# Designing a minibinder against an anti-sigma factor antagonist

A methionine on a loop, right beside an aspartate, marks this site on the anti-sigma factor antagonist from Desulfocurvibacter africanus. The rest of the site is mostly helical and mixes hydrophobic with polar side chains. The binder is a helical protein of 74 residues.

Target sequence: MEEFRVDTIGEARVIRFAGEITMDNAQELKNRGRQVVEGQGRAVVMDLSKVTFIDSSGIGFLIVLKSRCDEAGKRFALLSPSVQVRKTLRLVQLDAIFPVAANEGDMARILSL

Starting binder: MSVSEIKRLFKRRRRLYREDFRPVLEEVFDYLSKHYPPEKVERIRKRLEEFAELQLEQYEREVEEFLRKFRRRR

Computed backbone of the complex, before any changes:
Amino acid sequence: MEEFRVDTIGEARVIRFAGEITMDNAQELKNRGRQVVEGQGRAVVMDLSKVTFIDSSGIGFLIVLKSRCDEAGKRFALLSPSVQVRKTLRLVQLDAIFPVAANEGDMARILSL
Amino acid sequence: MSVSEIKRLFKRRRRLYREDFRPVLEEVFDYLSKHYPPEKVERIRKRLEEFAELQLEQYEREVEEFLRKFRRRR
């Protein structure tokens, strides 16, 4: 069973996930993420602090999630991505497209809420 | 886990690539085209597709190595 939870912190819905985001689960995560974007809140945050690995499907999930937020007029950020996840994003030249909060204390500033 | 089950895992992974991941890539590249010029989107496309193929190959090697270890212990 995957560890997908949604917390509410202020105006942000925070998606918590633990483990690997890969081709095996990316479509389900995309579907669940869509439901979060369509739900309440003015921002969506993807908590990557317990994400140990992403592949190209995981990157695809993150881009689609941000795209859906843009379409809904919601703010989006990554929370606490590991050094390895950040290197993966840089490898494919997609590191600059995501706002990043290093910790929960930075979320309000990064989201500009 | 039998050889038959391993072949099903390989087949499933290839199917996920074709049916789930590739349509997501088109959505991704449509979105990226709003942020980057075409030349950069094409470079990202090549890197993402190459990364996906390498991960698929890595997955297949890891499953084969697991099978070798399992057979030796049995």

Every structure and binding outcome here is computed, not measured. Each variant is compared with the parent sequence, the best design so far, and takes its place only if predicted to be better. Residues belong to the binder unless marked as the target's.

## Arg12Asn/Arg47Lys/Gln55Asn

Consider Arg12Asn/Arg47Lys/Gln55Asn. Does it raise, lower or preserve predicted binding?

Result: It raises it, and this variant becomes the parent sequence. Asn55, in helix 3, still touches target Asp55 and adds hydrogen bonds to the side chain and backbone of target Ser56, perhaps because the shorter amide fits there. Leu56 now reaches target Met23. Meanwhile, position 12 loses its salt bridge to target Asp24, and position 47 its hydrogen bond to the backbone of target Leu91. No replacement can claim the gain alone.

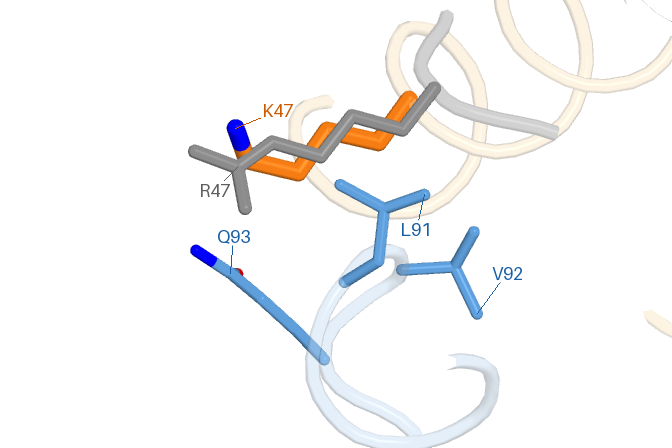
Arg47Lys near target Leu91, Val92 and Gln93, with the old side chain gray, the new one orange and target residues blue. The close-ups each come from a single predicted structure, whose polar contacts are dashed; the description keeps to bonds found in a majority of the models.

## Arg13Gln/Leu16Ile

Is Arg13Gln/Leu16Ile a predicted upgrade?

Result: No, a large downgrade. In helix 2, Arg13 lies against target Met23 and forms a salt bridge with target Asp24. Neutral Gln13 offers only a hydrogen bond to that aspartate, so the lost charge may matter. Ile16 makes no lasting contact, where leucine grazes both residues.

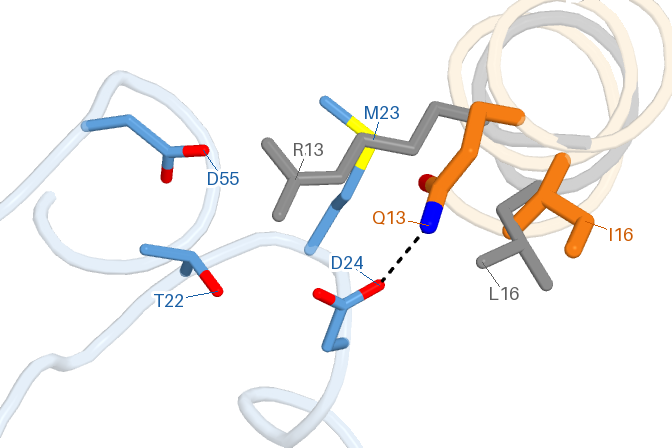
Arg13Gln/Leu16Ile near target Met23 and Asp24.

## Lys11Arg/Glu27Phe

Would Lys11Arg/Glu27Phe be expected to outcompete the parent sequence?

Result: No, it would plausibly lose. Phe27, in helix 2, touches target Val64 and Ser67 but cannot reproduce the glutamate's salt bridge to target Arg68. In the loop, Arg11 drops the lysine's contact with target Asp24.

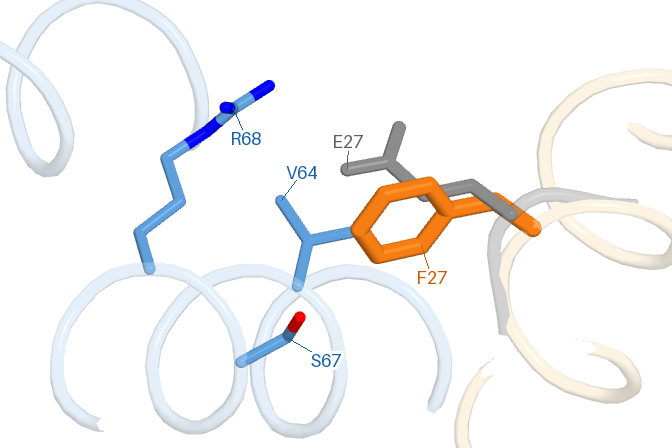
Glu27Phe near target Val64, Ser67 and Arg68.

## Tyr31Leu/Leu32Tyr/Leu56Tyr

A quick check on Tyr31Leu/Leu32Tyr/Leu56Tyr: predicted gain, loss or wash?

Result: A large loss, with no reliable bound structure. Tyr31 rests against target Ile63, Ser67 and Ile97 and hydrogen-bonds to target Lys66 and Asp70, a double role that leucine cannot fill. The new tyrosines may also crowd target Leu94 and Met23, which Leu32 and Leu56 touch, respectively.

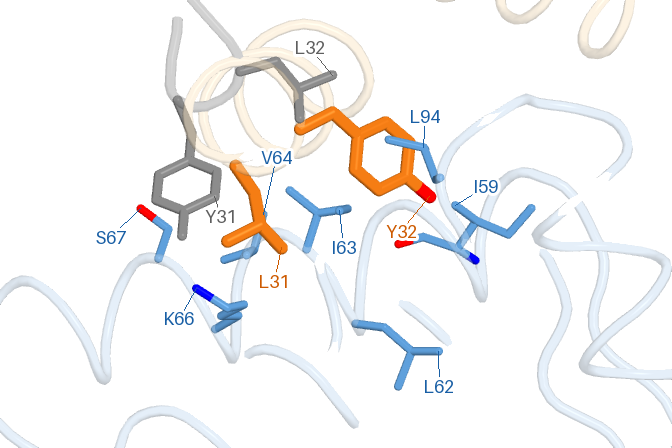
Tyr31Leu/Leu32Tyr laid onto the parent's pose, near target Ile63, Lys66 and Leu94.

## Phe21Gln/Ile44Phe

Is Phe21Gln/Ile44Phe predicted to bind worse than the parent sequence?

Result: Yes, far worse, and its placement is uncertain. Glutamine removes the ring covering target Ser56 and Ser57, while phenylalanine adds bulk where Ile44 meets target Leu94. Either could spoil the fit.

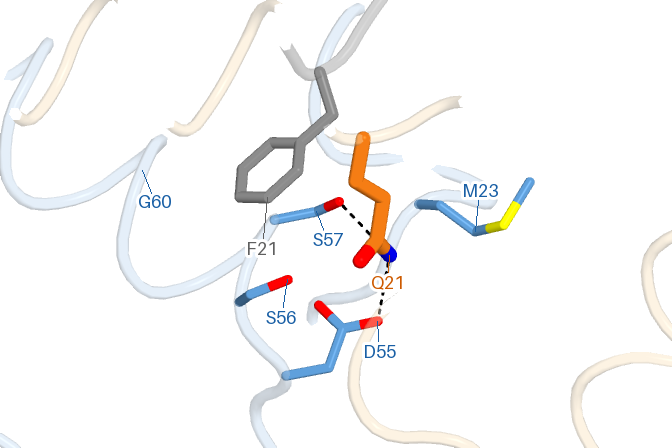
Phe21Gln near target Ser56 and Ser57.

## Lys11Glu/Lys47Glu/Phe51His

If we introduce Lys11Glu/Lys47Glu/Phe51His, should we expect improvement?

Result: No, expect a steep decline, with no dependable docking. Phe51, in helix 3, sits among target Ile59, Thr88, Leu91 and Val92, a largely nonpolar patch that probably suits histidine poorly. Glu11 could repel target Asp24, and Glu47 reverses the charge beside target Val92 and Gln93.

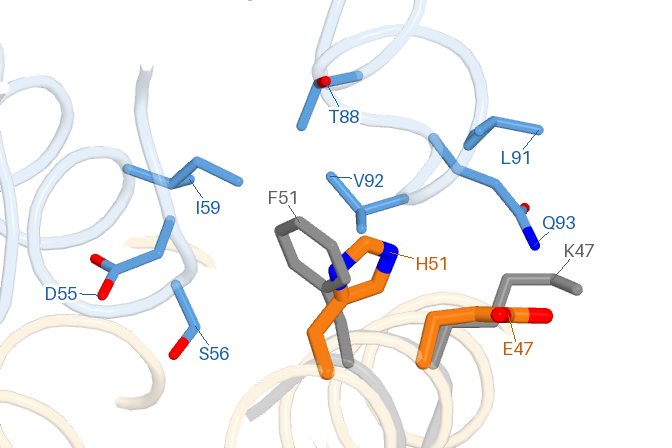
Phe51His and Lys47Glu near target Ile59, Val92 and Gln93.

## Arg13Lys/Leu16Ile

Consider Arg13Lys/Leu16Ile. Does predicted binding rise, fall or hold?

Result: It rises, and both replacements join the parent sequence. Lys13 keeps the salt bridge to target Asp24, and Ile16 settles against target Met23. Arg8 now touches target Asp24, and Tyr59 hydrogen-bonds to target Asp55. This variant differs from Arg13Gln/Leu16Ile only at position 13, which suggests that positive charge matters there.

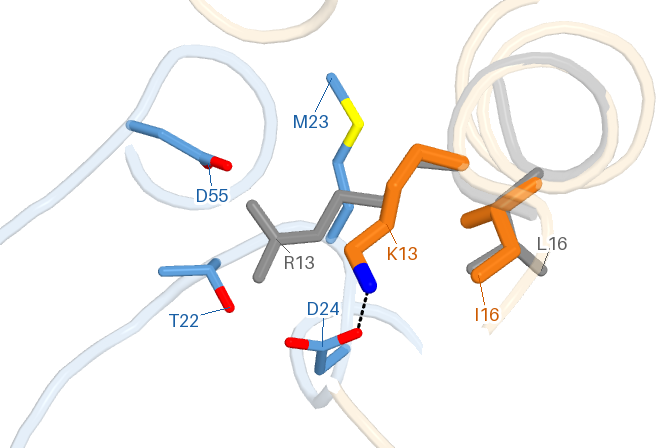
Arg13Lys/Leu16Ile near target Met23, Asp24 and Asp55.

## Val24Thr/Tyr36Phe/Ile44Tyr

Does Val24Thr/Tyr36Phe/Ile44Tyr look like an upgrade in the model?

Result: No, a major downgrade. Thr24 adds a hydrogen bond to target Lys30, Phe36 gains firmer contact with target Ile97, and Tyr44 stays against target Gln93 and Leu94. These contacts do not explain the drop, although Tyr31 loses its packing against target Asp70 and Ile97.

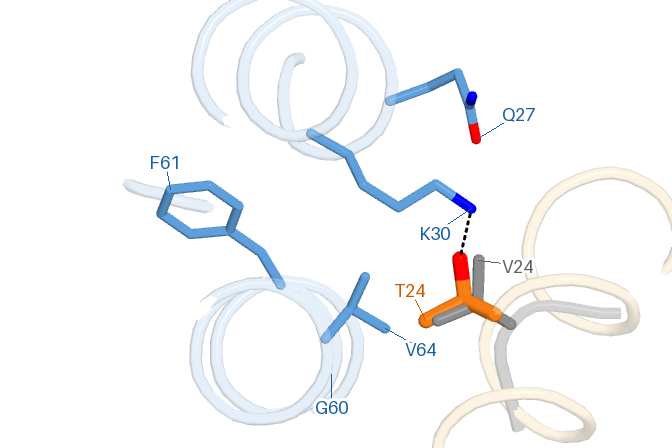
Val24Thr near target Lys30 and Gly60.

## Arg8Met/Lys11Tyr/Ile16Val

Would Arg8Met/Lys11Tyr/Ile16Val beat the parent sequence in a modelled competition?

Result: No, it would plausibly lose. Positions 8 and 11 give up their positive charges and their contact with target Asp24, already faint for Lys11. The smaller Val16 only brushes target Met23.

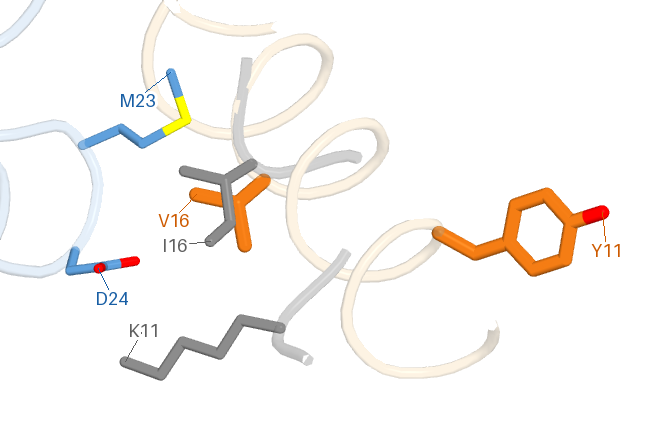
Ile16Val and Lys11Tyr near target Met23 and Asp24.

## Arg8Glu/Asn55Gln/Tyr59Ala

Is Arg8Glu/Asn55Gln/Tyr59Ala a predicted gain, loss or wash?

Result: A heavy loss. Glu8 leaves target Asp24, Gln55 loses the hydrogen bonds to target Ser56, and Ala59 cannot hydrogen-bond to target Asp55. New backbone hydrogen bonds from Leu48 and Ala52 to target Ser56 apparently do not compensate.

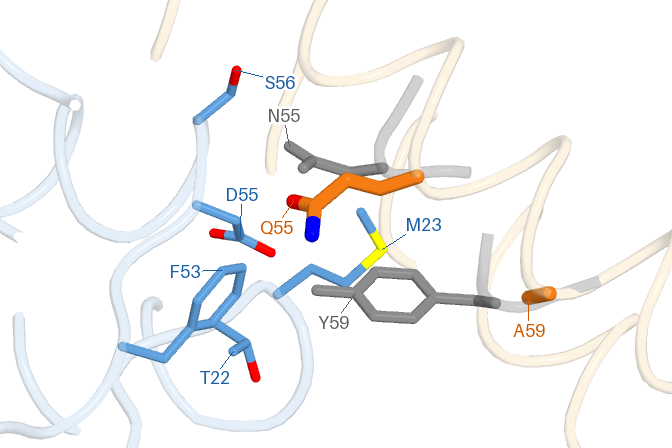
Asn55Gln/Tyr59Ala near target Asp55 and Ser56.

## Tyr59Lys/Arg72Glu

Is Tyr59Lys/Arg72Glu expected to bind worse than the parent sequence?

Result: Yes, it is worse. Lys59 trades the hydrogen bond to target Asp55 for contact with target Met23 and a salt bridge to target Asp24. Arg8 and Ile16 lose their hold on that loop, so the lysine may displace useful partners. Position 72 has no stable target contact either way.

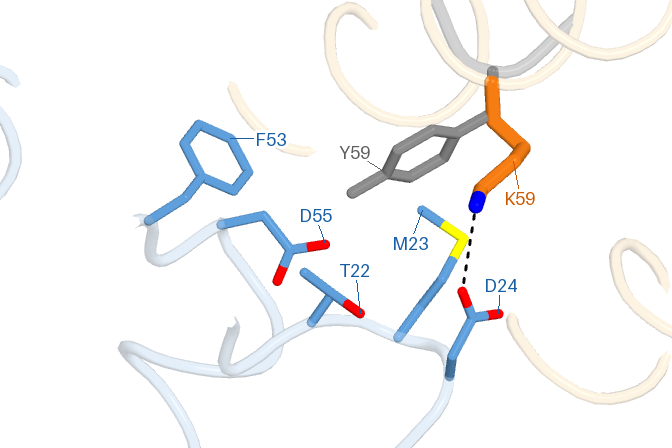
Tyr59Lys near target Met23, Asp24 and Asp55.

## Leu32Ile/Leu48Met/Leu56Lys

Should we expect Leu32Ile/Leu48Met/Leu56Lys to improve the binder?

Result: No, expect a sharp decline. Ile32 only skims target Leu94, Met48 shifts from target Ser56 toward Val92, and Lys56 leaves target Met23. Val24 also loses target Lys30 and Gly60, suggesting a looser fit overall.

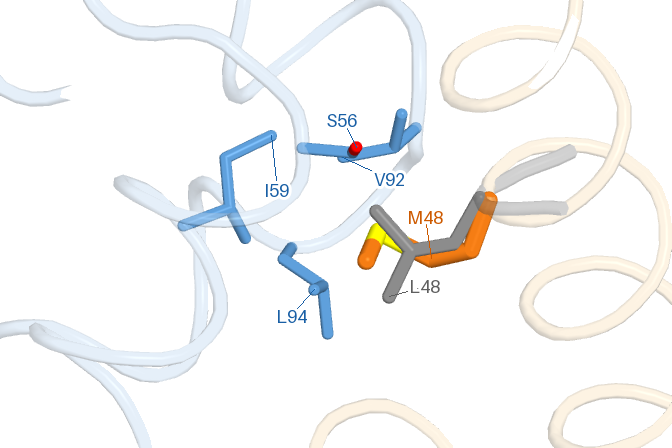
Leu48Met near target Ser56, Ile59 and Val92.

## His35Arg/Ile44Ala

Consider His35Arg/Ile44Ala. Is predicted binding raised, lowered or preserved?

Result: Greatly lowered, and no trustworthy complex emerges. Alanine removes most of the side chain lying against target Gln93 and Leu94, possibly leaving a gap. His35 only grazes target Asp70, and arginine's effect there cannot be separated out.

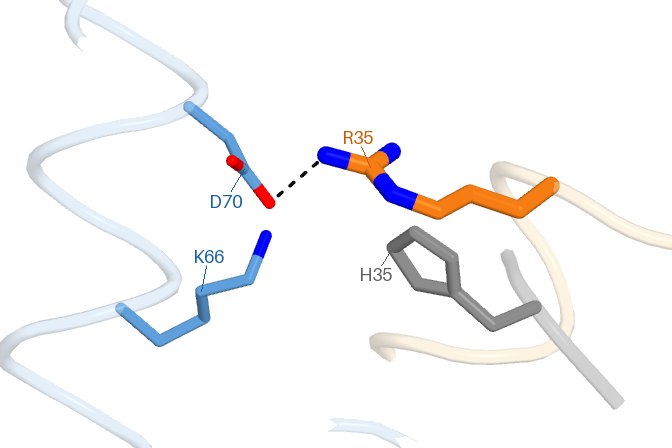
His35Arg near target Lys66 and Asp70.

## Glu27Asn/Tyr59Lys

Is Glu27Asn/Tyr59Lys an upgrade, as predicted?

Result: No, a large downgrade. Lys59 again pairs with target Asp24 while Arg8 and Ile16 disengage. Short, neutral Asn27 loses target Val64 and the salt bridge to target Arg68, which may explain why this variant falls further than Tyr59Lys/Arg72Glu.

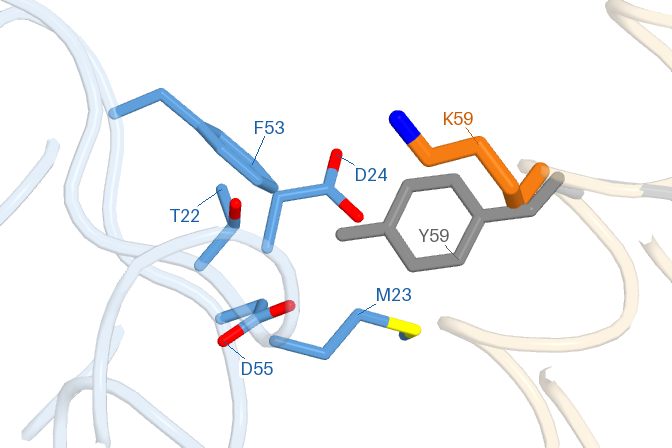
Tyr59Lys near target Asp24 and Asp55.

## Asn55Gly/Tyr59Gly/Glu60Asp

Would Asn55Gly/Tyr59Gly/Glu60Asp be expected to outcompete the parent sequence?

Result: No, it would plausibly lose by a wide margin, and its binding position is unresolved. The glycines remove the side chains that hydrogen-bond to target Ser56 and Asp55, and may destabilize helix 3. Glu60 has no regular target contact to lose.

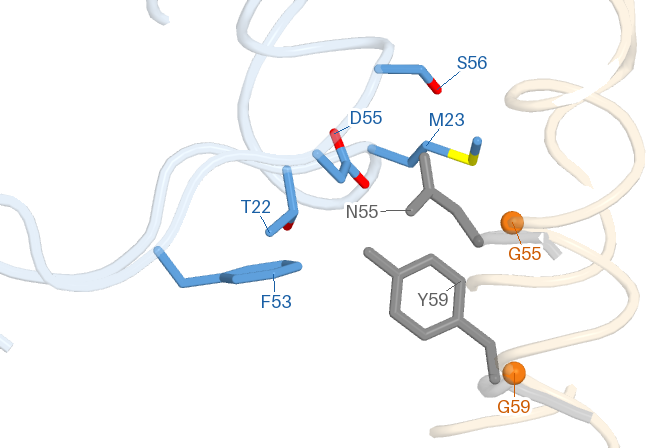
Asn55Gly/Tyr59Gly laid onto the parent's pose, near target Asp55 and Ser56.

## Leu48Lys/Phe51Leu

A quick check on Leu48Lys/Phe51Leu: modelled gain, loss or wash?

Result: A large loss, without a convincing bound arrangement. Both original side chains cover target Ser56 and Ile59. Lysine probably brings charge into a sheltered spot, while leucine offers less surface than the phenylalanine ring.

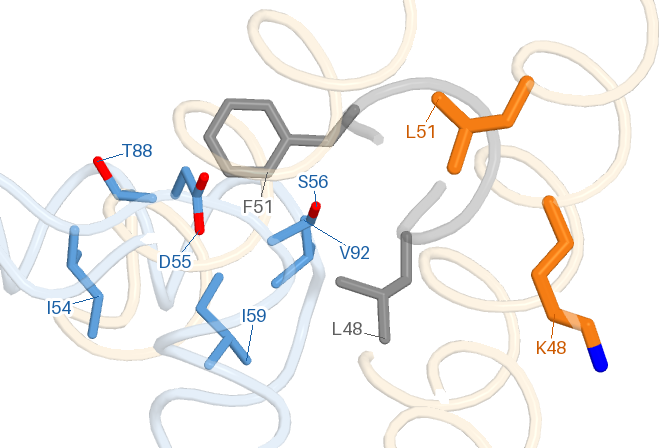
Phe51Leu and Leu48Lys laid onto the parent's pose, near target Ser56, Ile59 and Val92.

## Phe21Met/Asn55Gln/Tyr59Phe

Is Phe21Met/Asn55Gln/Tyr59Phe a worse predicted binder than the parent sequence?

Result: Yes, much worse. Met21 keeps target Ser57 but loses Ser56, and Gln55 bonds to the backbone of target Ser56 but no longer to its side chain. Phe59 lacks the hydroxyl that reaches target Asp55. Even these conservative changes seem to erode the fit.

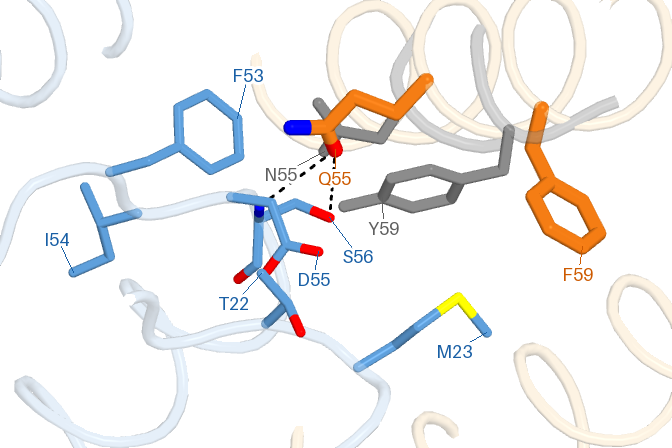
Asn55Gln/Tyr59Phe near target Asp55 and Ser56.

## Pro23Thr/Tyr59Lys

If we introduce Pro23Thr/Tyr59Lys, is improvement expected?

Result: No, expect a decline. Position 23 stays clear of the target. Lys59 again swaps target Asp55 for Met23 and Asp24, and Arg8 and Ile16 let go. The repetition points toward the lysine, though it is never tested alone.

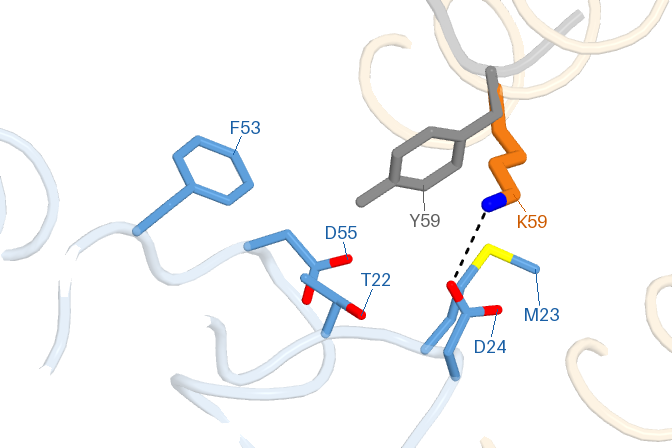
Tyr59Lys beside target Met23, Asp24 and Asp55.

## Arg8Glu/Ala52His

Consider Arg8Glu/Ala52His. Does it raise, lower or preserve predicted binding?

Result: It lowers it greatly. His52 gains a hydrogen bond to target Ser56, but Leu56 loses target Met23 and Tyr59 its bond to target Asp55, perhaps through crowding. Glu8 loses contact with target Asp24, consistent with charge repulsion.

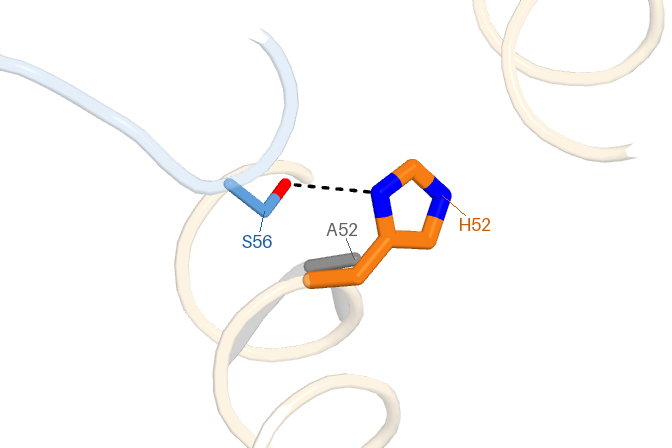
Ala52His beside target Ser56.

## The best design

The best design carries Arg12Asn/Arg13Lys/Leu16Ile/Arg47Lys/Gln55Asn. It is predicted to bind far better than the starting binder, with a confidently modelled interface.

Final sequence: MSVSEIKRLFKNKRRIYREDFRPVLEEVFDYLSKHYPPEKVERIRKKLEEFAELNLEQYEREVEEFLRKFRRRR

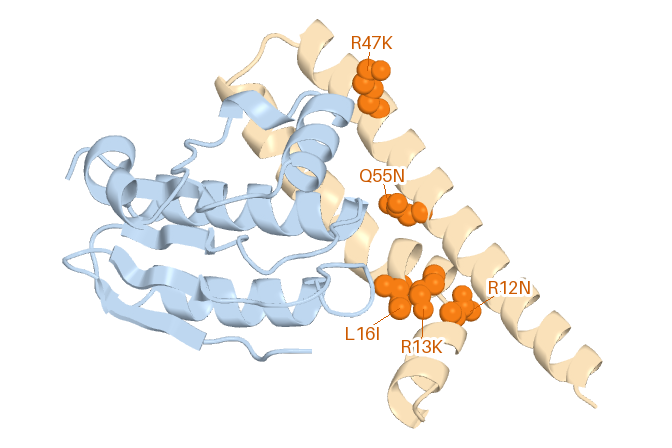
The final complex, target pale blue and binder pale orange, with side chains that differ from the start as orange spheres.

## What this target wants

Most replacements come in groups, so these preferences are inferences. The predictions favor a hydrophobic center: Leu48 and Phe51 over target Ile59, Phe21 over target Ser56 and Ser57, Val24 and Val28 by target Gly60, and Leu32 and Ile44 against target Leu94. Ile16, Tyr17 and Leu56 surround target Met23.

Around that center, they favor matched polar groups. Position 13 calls for a positive charge facing target Asp24, with lysine in the best design and Arg8 nearby. Glu27 pairs with target Arg68, Tyr31 with target Lys66 and Asp70, Asn55 with target Ser56, and Tyr59 with target Asp55.

The predictions disfavor acidic residues near target Asp24, lysine at position 59, and polar or resized side chains in the center. A new hydrogen bond or salt bridge is not expected to help when established contacts are lost along with it.